# Edits to a nanobody against a Tetragenococcus HAD family hydrolase

Target, a HAD family hydrolase from Tetragenococcus: MTVAVFFDVDDTLLDNYAAFKETLFALSSLASLSEEQMQKLYKNFRFYSEVIYKQYYETRFINNINARWQWVTKDLNMASDPLFLEELDDLYHKNQQKQKLSKGYIDLFSFLEKNKVYFGVLTNGLEKTQANKIKQLNLLNYMTPERIFISESLNDAKPNFSCFEKVEQALPKIIDSWIYVGDSFTNDIEPLLNSRWLPVWLNRFNEKVMQDGYIEVKENEEAVMTLRKLIHSENF

Starting nanobody (VHH), numbered sequentially: QLQLVESGGGLVQAGGSMRLSCAASGTDSVIPTGWHRQAPGKQRELVAKIQLGYIFYDDSVKGRFTISRDNTKNTVYLQMNSLKVEDTAVYYCAAVDRYISSGMYWGQGTQVTVSS

Predicted structure:
């Protein structure tokens, strides 16, 4: 049995939510927000981010990137003038750039290499943007460029199953067992439910879905332990 | 040629037990992974799945059904205990291909009828 494990980047290997929280906590008056309130704000922020980046992908023009913050400031009864939204976005980008690959994933990658498991990333986004994240996380210390798949470079994107097929076609045919780890049910999990891929959903925000047939984990440590168990199970 | 060879099924009283099996023959490229079922007038639904040592059960069958795999025979088994009338359905073996990434291979289906 020959195994491959592929990972999403955003909110899987790169903790964008931590960067989002740090950005809002810098506004001092927001230190009393509950985790539940913070998660709700972040879910809306991610939704509008995807809408705006989809427009950019289609037009190659970003007309109002800072608008993703409007819903956050509106829900918090804060100013929404363009300069303030720009400051928020700049601070978020700065905080995002501080994020590092967790020790748990670093140790996992060493474990995967030791056990001769193929691994890499499949991520939606623009080539330059995602390449910068890959460089920031030092992923090339652990995986070769041939195992890094960015949707713009593939001319294909999750949730289209064809993007997973392009990953398979680029790796050795001896691989017969495929695992994908991601945080988005719609993009990362749902397209894989009736395939040879075993989806692992990093459900940090306790979203509820009606579908079954995936592994659900709540945090990085649980994801790492689950993957170690899956690899050991195949070795026995 | 490739075949998914299903066995088991039939009529059983509520509270009874039954075992289904599904083997892939004629090739090593097709790997049985579990069962789906389709009750009259309903959509086919996942019942149990075994993949990379991970085992999934639908909530309605947890504690009553057990899936297992014999890799040497390329066969999966579904042991169904404490059967209920609502378990009545056609049970389809599901399989995937080692080399073709999308889609499922389906057995011809096995009728399981649970009488009260």
């Amino acid at each position: 049995m020959t195994v491959a494990v592929f990972f999403d980047v955003d909110d899987t290997l790169l903790d964008n939510y931590a960067a989002f929280k740090e950005t809002l906590f810098a506004l001092s008056s927001l230190a009393s927000l509950s985790e539940e309130q913070m998660q709700k704000l972040y879910k809306n922020f991610r939704f509008y981010s995807e809408v705006i980046y989809k427009q950019y992908y289609e037009t190659r023009f970003i007309n109002n990137i800072n608008a993703r913050w409007q819903w956050v400031t509106k829900d918090l009864n804060m100013a929404s003038d363009p300069l303030f939204l720009e400051e928020l976005d700049d601070l978020y980008h700065k905080n995002q750039q501080k994020q590092k690959l967790s020790k748990g994933y670093i140790d996992l990658f060493s474990f995967l290499e030791k056990n001769k498991v193929y691994f890499g990333v499949l991520t939606n986004g623009l080539e330059k943007t995602q390449a910068n994240k890959i460089k920031q996380l030092n992923l090339l210390n652990y995986m070769t460029p041939e195992r890094i798949f960015i949707s713009e470079s593939l001319n294909d994107a999750k949730p289209n199953f064809s993007c997973f097929e392009k990953v398979e076609q680029a790796l050795p045919k001896i691989i017969d067992s495929w695992i994908y780890v991601g945080d988005s049910f719609t993009n990362d999990i749902e397209p894989l439910l009736n395939s040879r891929w075993l989806p692992v959903w990093l459900n940090r925000f306790n979203e509820k879905v009606m579908q079954d047939g995936y592994i659900e984990v709540k945090e990085n440590e649980e994801a790492v332990m689950t993957l170690r168990k899956l690899i050991h199970s195949e070795n026995f | 040629q490739l075949q998914l060879v299903e066995s088991g099924g039939g009529l059983v009283q509520a509270g009874g037990s039954m075992r289904l099996s599904c083997a892939a023959s004629g090739t090593d490229s097709v790997i049985p992974t579990g069962w789906h079922r389709q009750a009259p007038g309903k959509q086919r639904e996942l019942v149990a799945k075994i993949q990379l040592g991970y085992i999934f059960y639908d909530d309605s069958v947890k504690g009553r059904f057990t899936i297992s795999r014999d890799n040497t025979k390329n066969t999966v088994y579904l042991q169904m205990n404490s059967l209920k009338v609502e378990d009545t359905a056609v049970y389809y073996c599901a399989a995937v291909d080692r080399y073709i990434s999308s889609g499922m291979y389906w057995g011809q289906g096995t009728q399981v009828t649970v009488s009260s």

All structures and effects on binding were computed rather than measured.

## R98A

Applied to the starting sequence, R98A was predicted to disfavor binding. Binder Arg98, in CDR3, had formed a salt bridge with target Asp176 and a hydrogen bond from its own backbone to target Arg196. The mutant could not be placed reliably on the target, probably because alanine lacked the reach and charge to pair with the aspartate. The starting design remained the parent sequence.

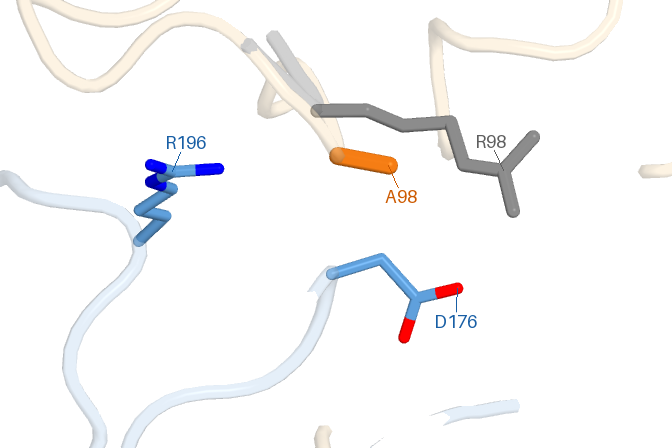
R98A beside target Asp176 and Arg196, with the old side chain in gray, the new one in orange and target residues in blue. The close-ups each come from a single predicted structure, whose polar contacts are dashed; the text follows the consensus of the predictions, so the two can differ.

## L52I and I100P

With L52I and I100P adopted, the target was expected to be held about equally tightly. In CDR2, binder Ile52 kept the leucine's packing against target Ser177, Ile179 and Leu198 but lost Met1 and Glu234. In CDR3, Pro100 grazed target Glu165 and Glu168, whereas Ile100 had grazed Arg196. Elsewhere, contacts gained with target Ser195 may have offset losses at Gly213 and Phe161. Neither edit was kept.

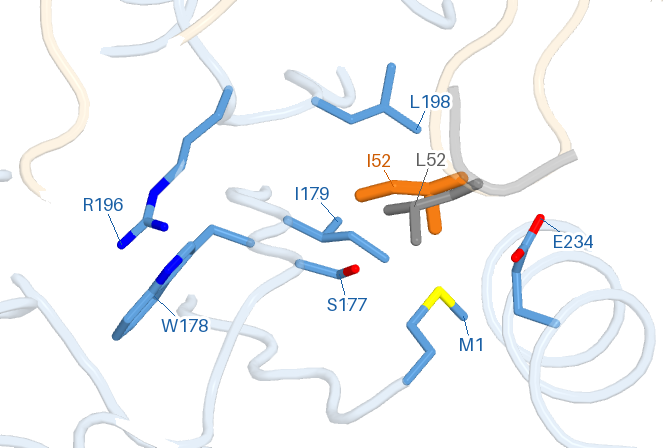
L52I among target Met1, Ser177, Ile179, Leu198 and Glu234.

## F56N and R98D

Carrying F56N and R98D, the binder was greatly impaired in predicted binding relative to the parent sequence. Binder Phe56, in CDR2, had rested against target Asp212 and Gly213, and asparagine removed that aromatic surface. Binder Asp98 would probably have repelled target Asp176. No dependable complex emerged, and both edits were discarded without their effects being separated.

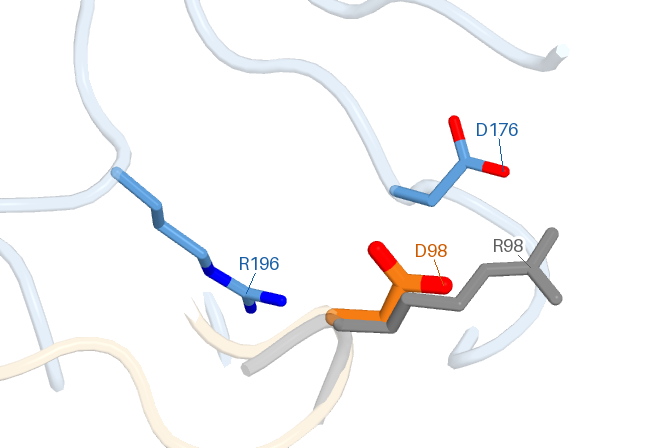
R98D with target Asp176 and Arg196.

## K49H and S101Y

With K49H and S101Y in place, the binder was predicted to underperform the parent sequence by a wide margin. Binder Lys49, in CDR2, had hydrogen-bonded to the backbone of target Gly213. Binder Ser101, in CDR3, had touched target Phe161 and hydrogen-bonded to Glu165 and Glu168. Histidine may have been too short, or tyrosine too bulky, but the mutant's position was too uncertain to tell. Both edits were dropped.

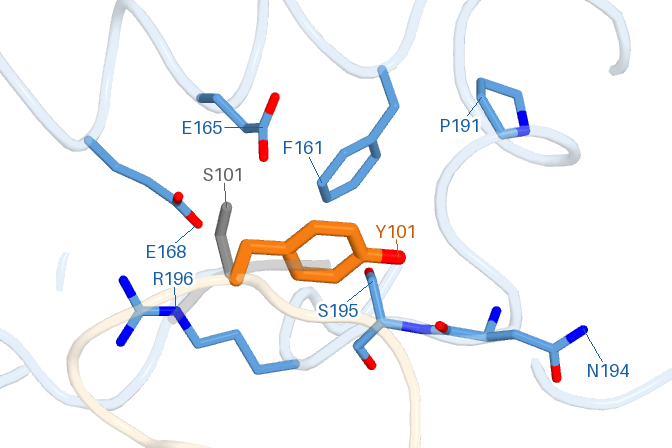
S101Y laid onto the earlier design's pose, near target Phe161, Glu165 and Glu168.

## F56E and R98K

Applied to the parent sequence, F56E and R98K strongly disfavored modelled binding. No clear binding mode was found. Glutamate at binder position 56 replaced a ring with a negative charge near target Asp212, while Lys98 kept the charge suited to target Asp176 but lacked arginine's forked hydrogen-bonding group. Either change could have been responsible, and neither was retained.

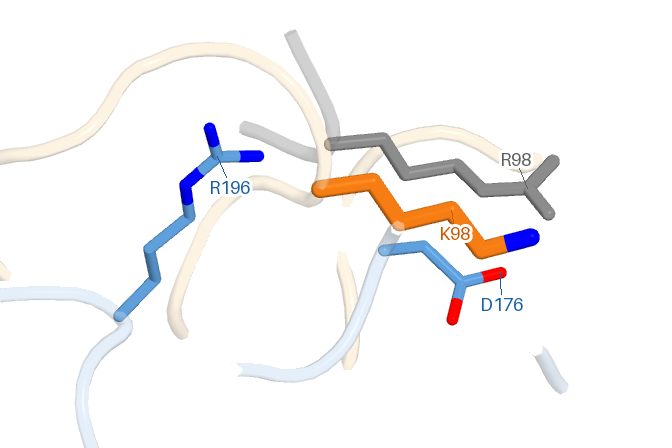
R98K with target Asp176 and Arg196.

## L52Q and V96D

With L52Q and V96D adopted, the target was expected to be held more weakly. Binder Leu52 had lain against target Ile179 and Leu198, and binder Val96, in CDR3, against target Arg196. Although aspartate could in principle pair with that arginine, the mutant had no well-defined placement. The cost of burying polar groups at one or both sites was a plausible cause. The parent sequence was kept.

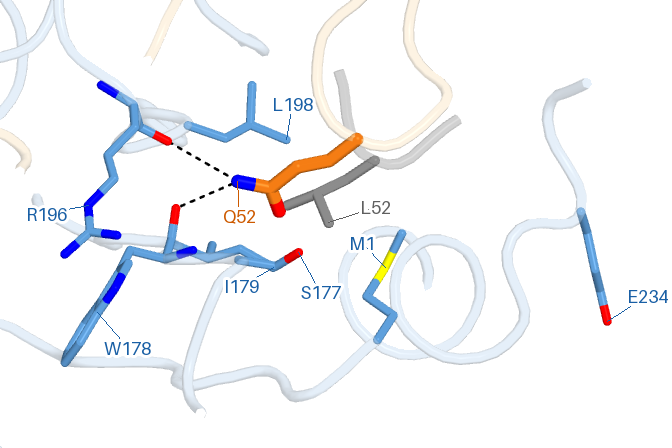
L52Q among target Ser177, Ile179, Leu198 and Glu234.

## Y54D and I100L

Carrying Y54D and I100L, the binder was severely impaired in computed binding. Binder Tyr54, in CDR2, had covered target Leu198, Tyr214 and Ile215 and hydrogen-bonded to the Tyr214 backbone, whereas binder Ile100 was peripheral. A charge facing that hydrophobic patch seemed the likelier cause, although the edits were not separated and the mutant gave no trustworthy complex. Neither was carried forward.

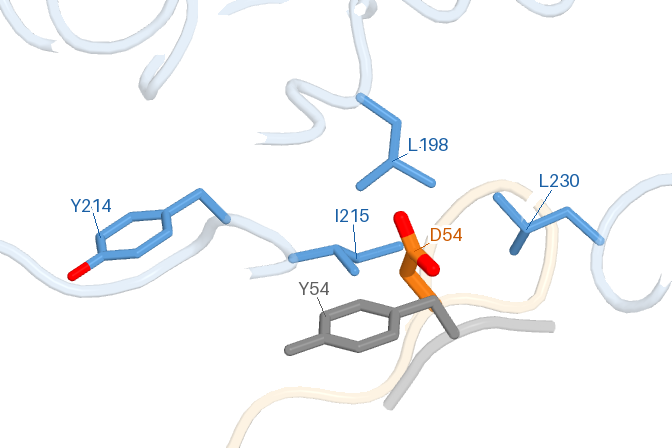
Y54D laid onto the earlier design's pose, near target Leu198, Tyr214 and Ile215.

## L52M and D97N

With L52M and D97N in place, the binder was predicted to outperform the parent sequence. Binder Met52 retained contact with target Ser177, Ile179, Leu198 and Glu234 and reached Val3 instead of Met1. In CDR3, Asn97 only brushed target Arg196, as the aspartate had. Binder Lys49 and Gln51 gained hydrogen bonds to the backbones of target Leu193 and Trp197, respectively. Binder Phe56 exchanged target Asp212 for Leu198, and binder Ser101 lost target Phe161.

Flexible methionine may have let CDR2 settle more closely, but neither edit was tested alone. Both entered the parent sequence.

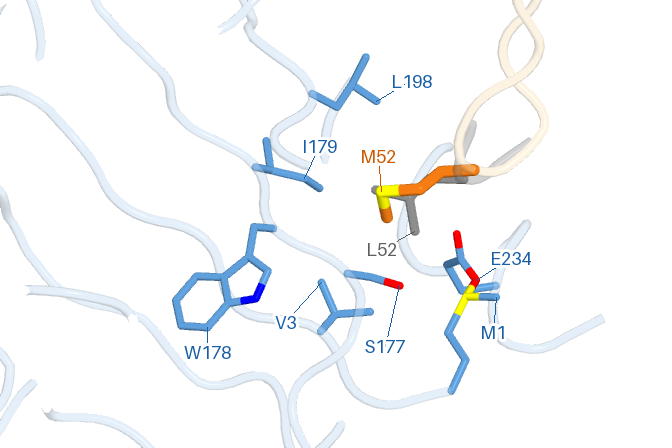
L52M among target Met1, Val3, Ile179, Leu198 and Glu234.

## I100S

Applied to the new parent sequence, I100S was roughly neutral for predicted binding. Like isoleucine, binder Ser100 made only glancing contact with target Arg196, which probably explained the tolerance. Binder Gln51 gained a hydrogen bond to the backbone of target Ser195, and binder Ser101 regained target Phe161, without evident benefit. The edit was not kept.

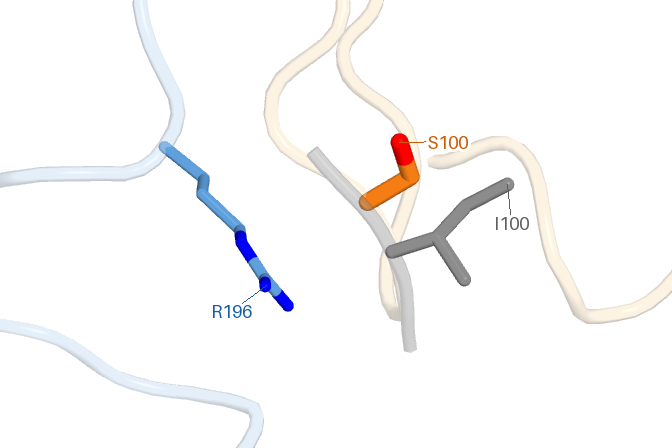
I100S beside target Arg196.

## V96I

With V96I adopted, the target was expected to be held more tightly. Binder Ile96 lay against target Arg196, as valine had. Elsewhere, binder Ser101 recovered target Phe161, while binder Arg98 lost its packing against target Asp176 but kept the salt bridge. The extra carbon may have covered the aliphatic stem of Arg196 more fully, consistent with the poorer result of the mutant containing V96D. V96I joined the parent sequence.

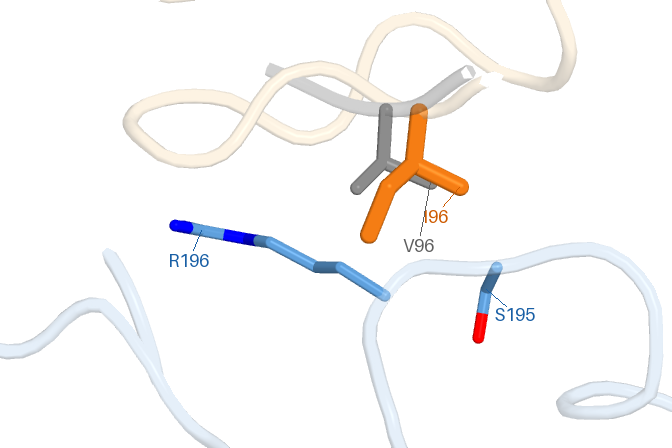
V96I with target Ser195 and Arg196.

## I100S in the Ile96 background

Carrying I100S, the binder was essentially unchanged in modelled binding relative to the updated parent sequence. Binder position 100 again only skimmed target Arg196. Added packing of binder Tyr54 against target Leu230, and of binder Arg98 against target Asp176, brought no clear advantage, so isoleucine stayed.

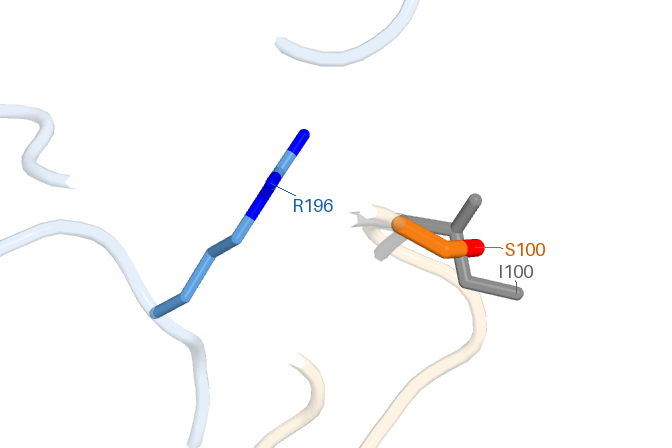
I100S next to target Arg196.

## I100E

With I100E in place, the binder was predicted to roughly match the parent sequence. Despite their opposite charges, binder Glu100 and target Arg196 formed no salt bridge, and their contact remained marginal. The side chain was probably too exposed for its chemistry to matter. The edit was set aside.

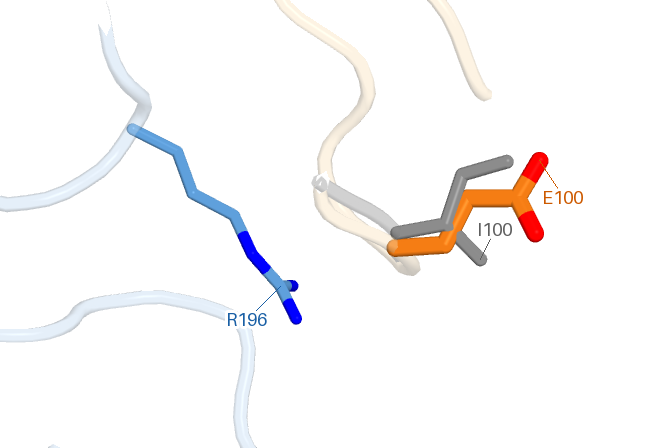
I100E beside target Arg196.

## G103S

Applied to the parent sequence, G103S was computed to be about neutral for binding. Binder Gly103, in CDR3, had lightly touched target Asn194, and serine found no lasting partner. Binder Tyr54 gained target Leu230, while binder Met52 and Ser101 lost target Glu234 and Phe161, respectively. The added hydroxyl appeared to offer nothing, and glycine was retained.

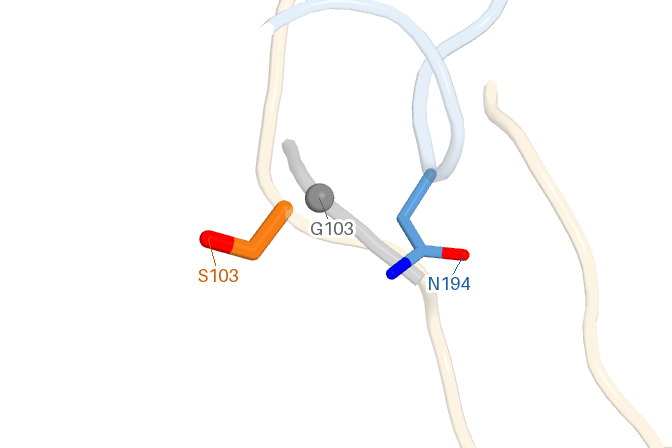
G103S beside target Asn194.

## M52F and F56P

With M52F and F56P adopted, the target was expected to be held far more weakly. Binder Met52 had fitted among target Val3, Ile179 and Leu198, and binder Phe56 by then spanned target Leu198, Gly213, Tyr214 and Ile215. The mutant could not be positioned with any certainty. A rigid ring may have crowded the first site, while proline removed the aromatic surface at the second and may have distorted CDR2. Both edits were rejected.

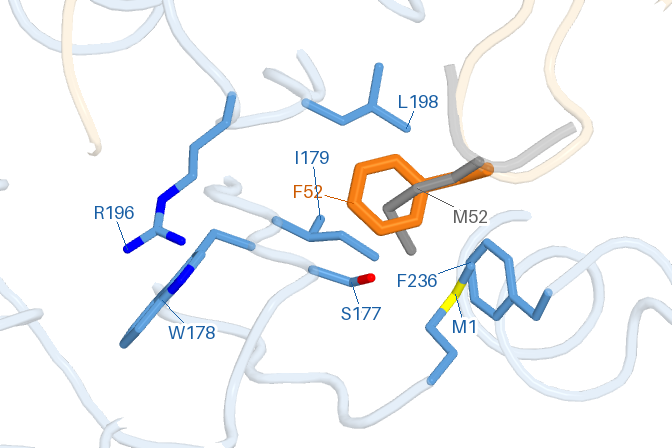
M52F among target Met1, Ser177, Ile179 and Leu198.

## N97E

Carrying N97E, the binder was little changed in predicted binding. Binder Glu97 remained at the fringe of target Arg196. Binder Arg98 and Tyr99 gained packing against target Asp176, and binder Ser101 lost target Phe161. Restoring a negative charge had no clear cost, which suggested that charge removal did not explain the earlier gain from L52M with D97N. Asn97 was kept.

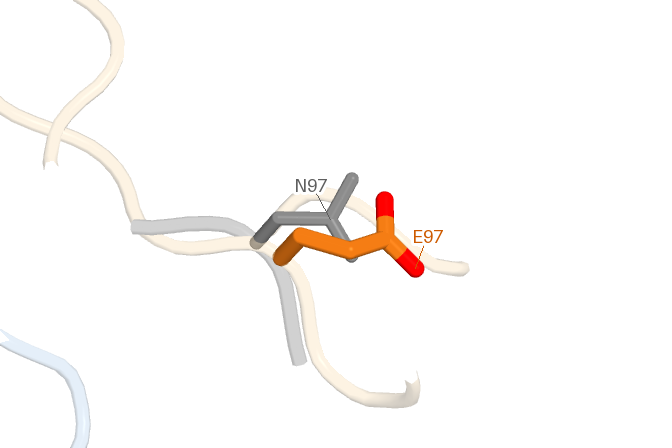
N97E, with no target residue close enough to be drawn.

## Y54V

With Y54V in place, the binder was predicted to outperform the parent sequence. By this stage binder Tyr54 was packed only against target Ile215, and valine kept that contact, so the contacts did not explain the gain. A compact nonpolar side chain may simply have suited this hydrophobic patch, in keeping with the much poorer mutant containing Y54D. Y54V was carried forward.

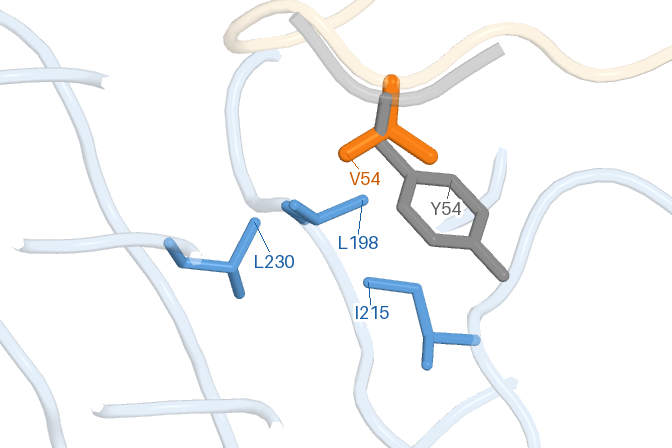
Y54V with target Leu198, Ile215 and Leu230.

## F56H and S101W

Applied to the parent sequence, F56H and S101W strongly disfavored computed binding. Binder Ser101 had nestled against target Phe161 and Glu165 and hydrogen-bonded to Glu168 and Arg196, in a space probably too small for tryptophan. Histidine at binder position 56 offered a smaller, more polar ring to target Leu198 and Ile215. No reliable complex was obtained, the loss could not be assigned to either edit, and both were discarded.

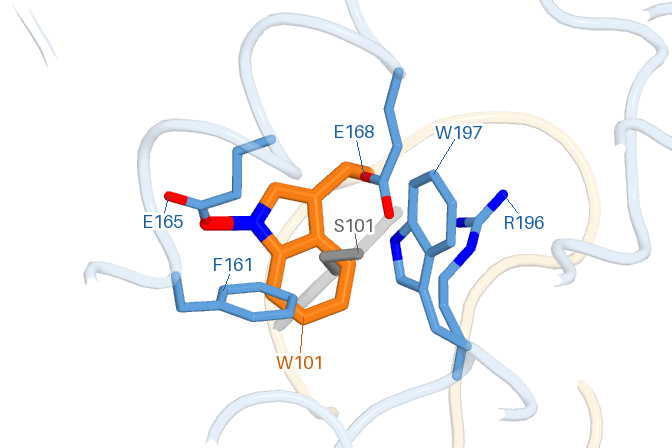
S101W among target Phe161, Glu165, Glu168 and Arg196.

## Resulting sequence

The best design overall carried L52M, Y54V, V96I and D97N: QLQLVESGGGLVQAGGSMRLSCAASGTDSVIPTGWHRQAPGKQRELVAKIQMGVIFYDDSVKGRFTISRDNTKNTVYLQMNSLKVEDTAVYYCAAINRYISSGMYWGQGTQVTVSS

It was predicted to bind far better than the starting design, although its modelled interface was only moderately certain.

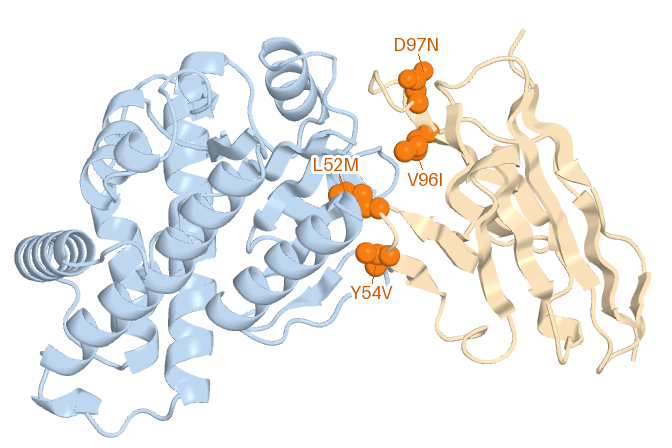
The whole final complex, with the target in pale blue, the binder in pale orange and side chains that differ from the start as orange spheres.

## What the predictions favored

In CDR2, the predictions favored nonpolar side chains over target Val3, Ile179, Leu198 and Ile215: flexible methionine at binder position 52, compact valine at 54 and phenylalanine at 56. Of these, only the valine was supported by a single edit. Alongside them, binder Lys49 and Gln51 supplied hydrogen bonds to the target backbone, although Gln51 was never varied.

In CDR3, they favored isoleucine at 96 against target Arg196, arginine at 98 opposite target Asp176, and a small hydrogen-bonding serine at 101 near target Phe161 and Glu168. Binder positions 97, 100 and 103 were peripheral, and single edits there made little difference.

The changes to avoid were loss of binder Arg98 or, as inferred only from paired edits, acidic residues at 54 or 96, glutamine or phenylalanine at 52, large aromatics at 101, and replacement of Lys49 or Phe56.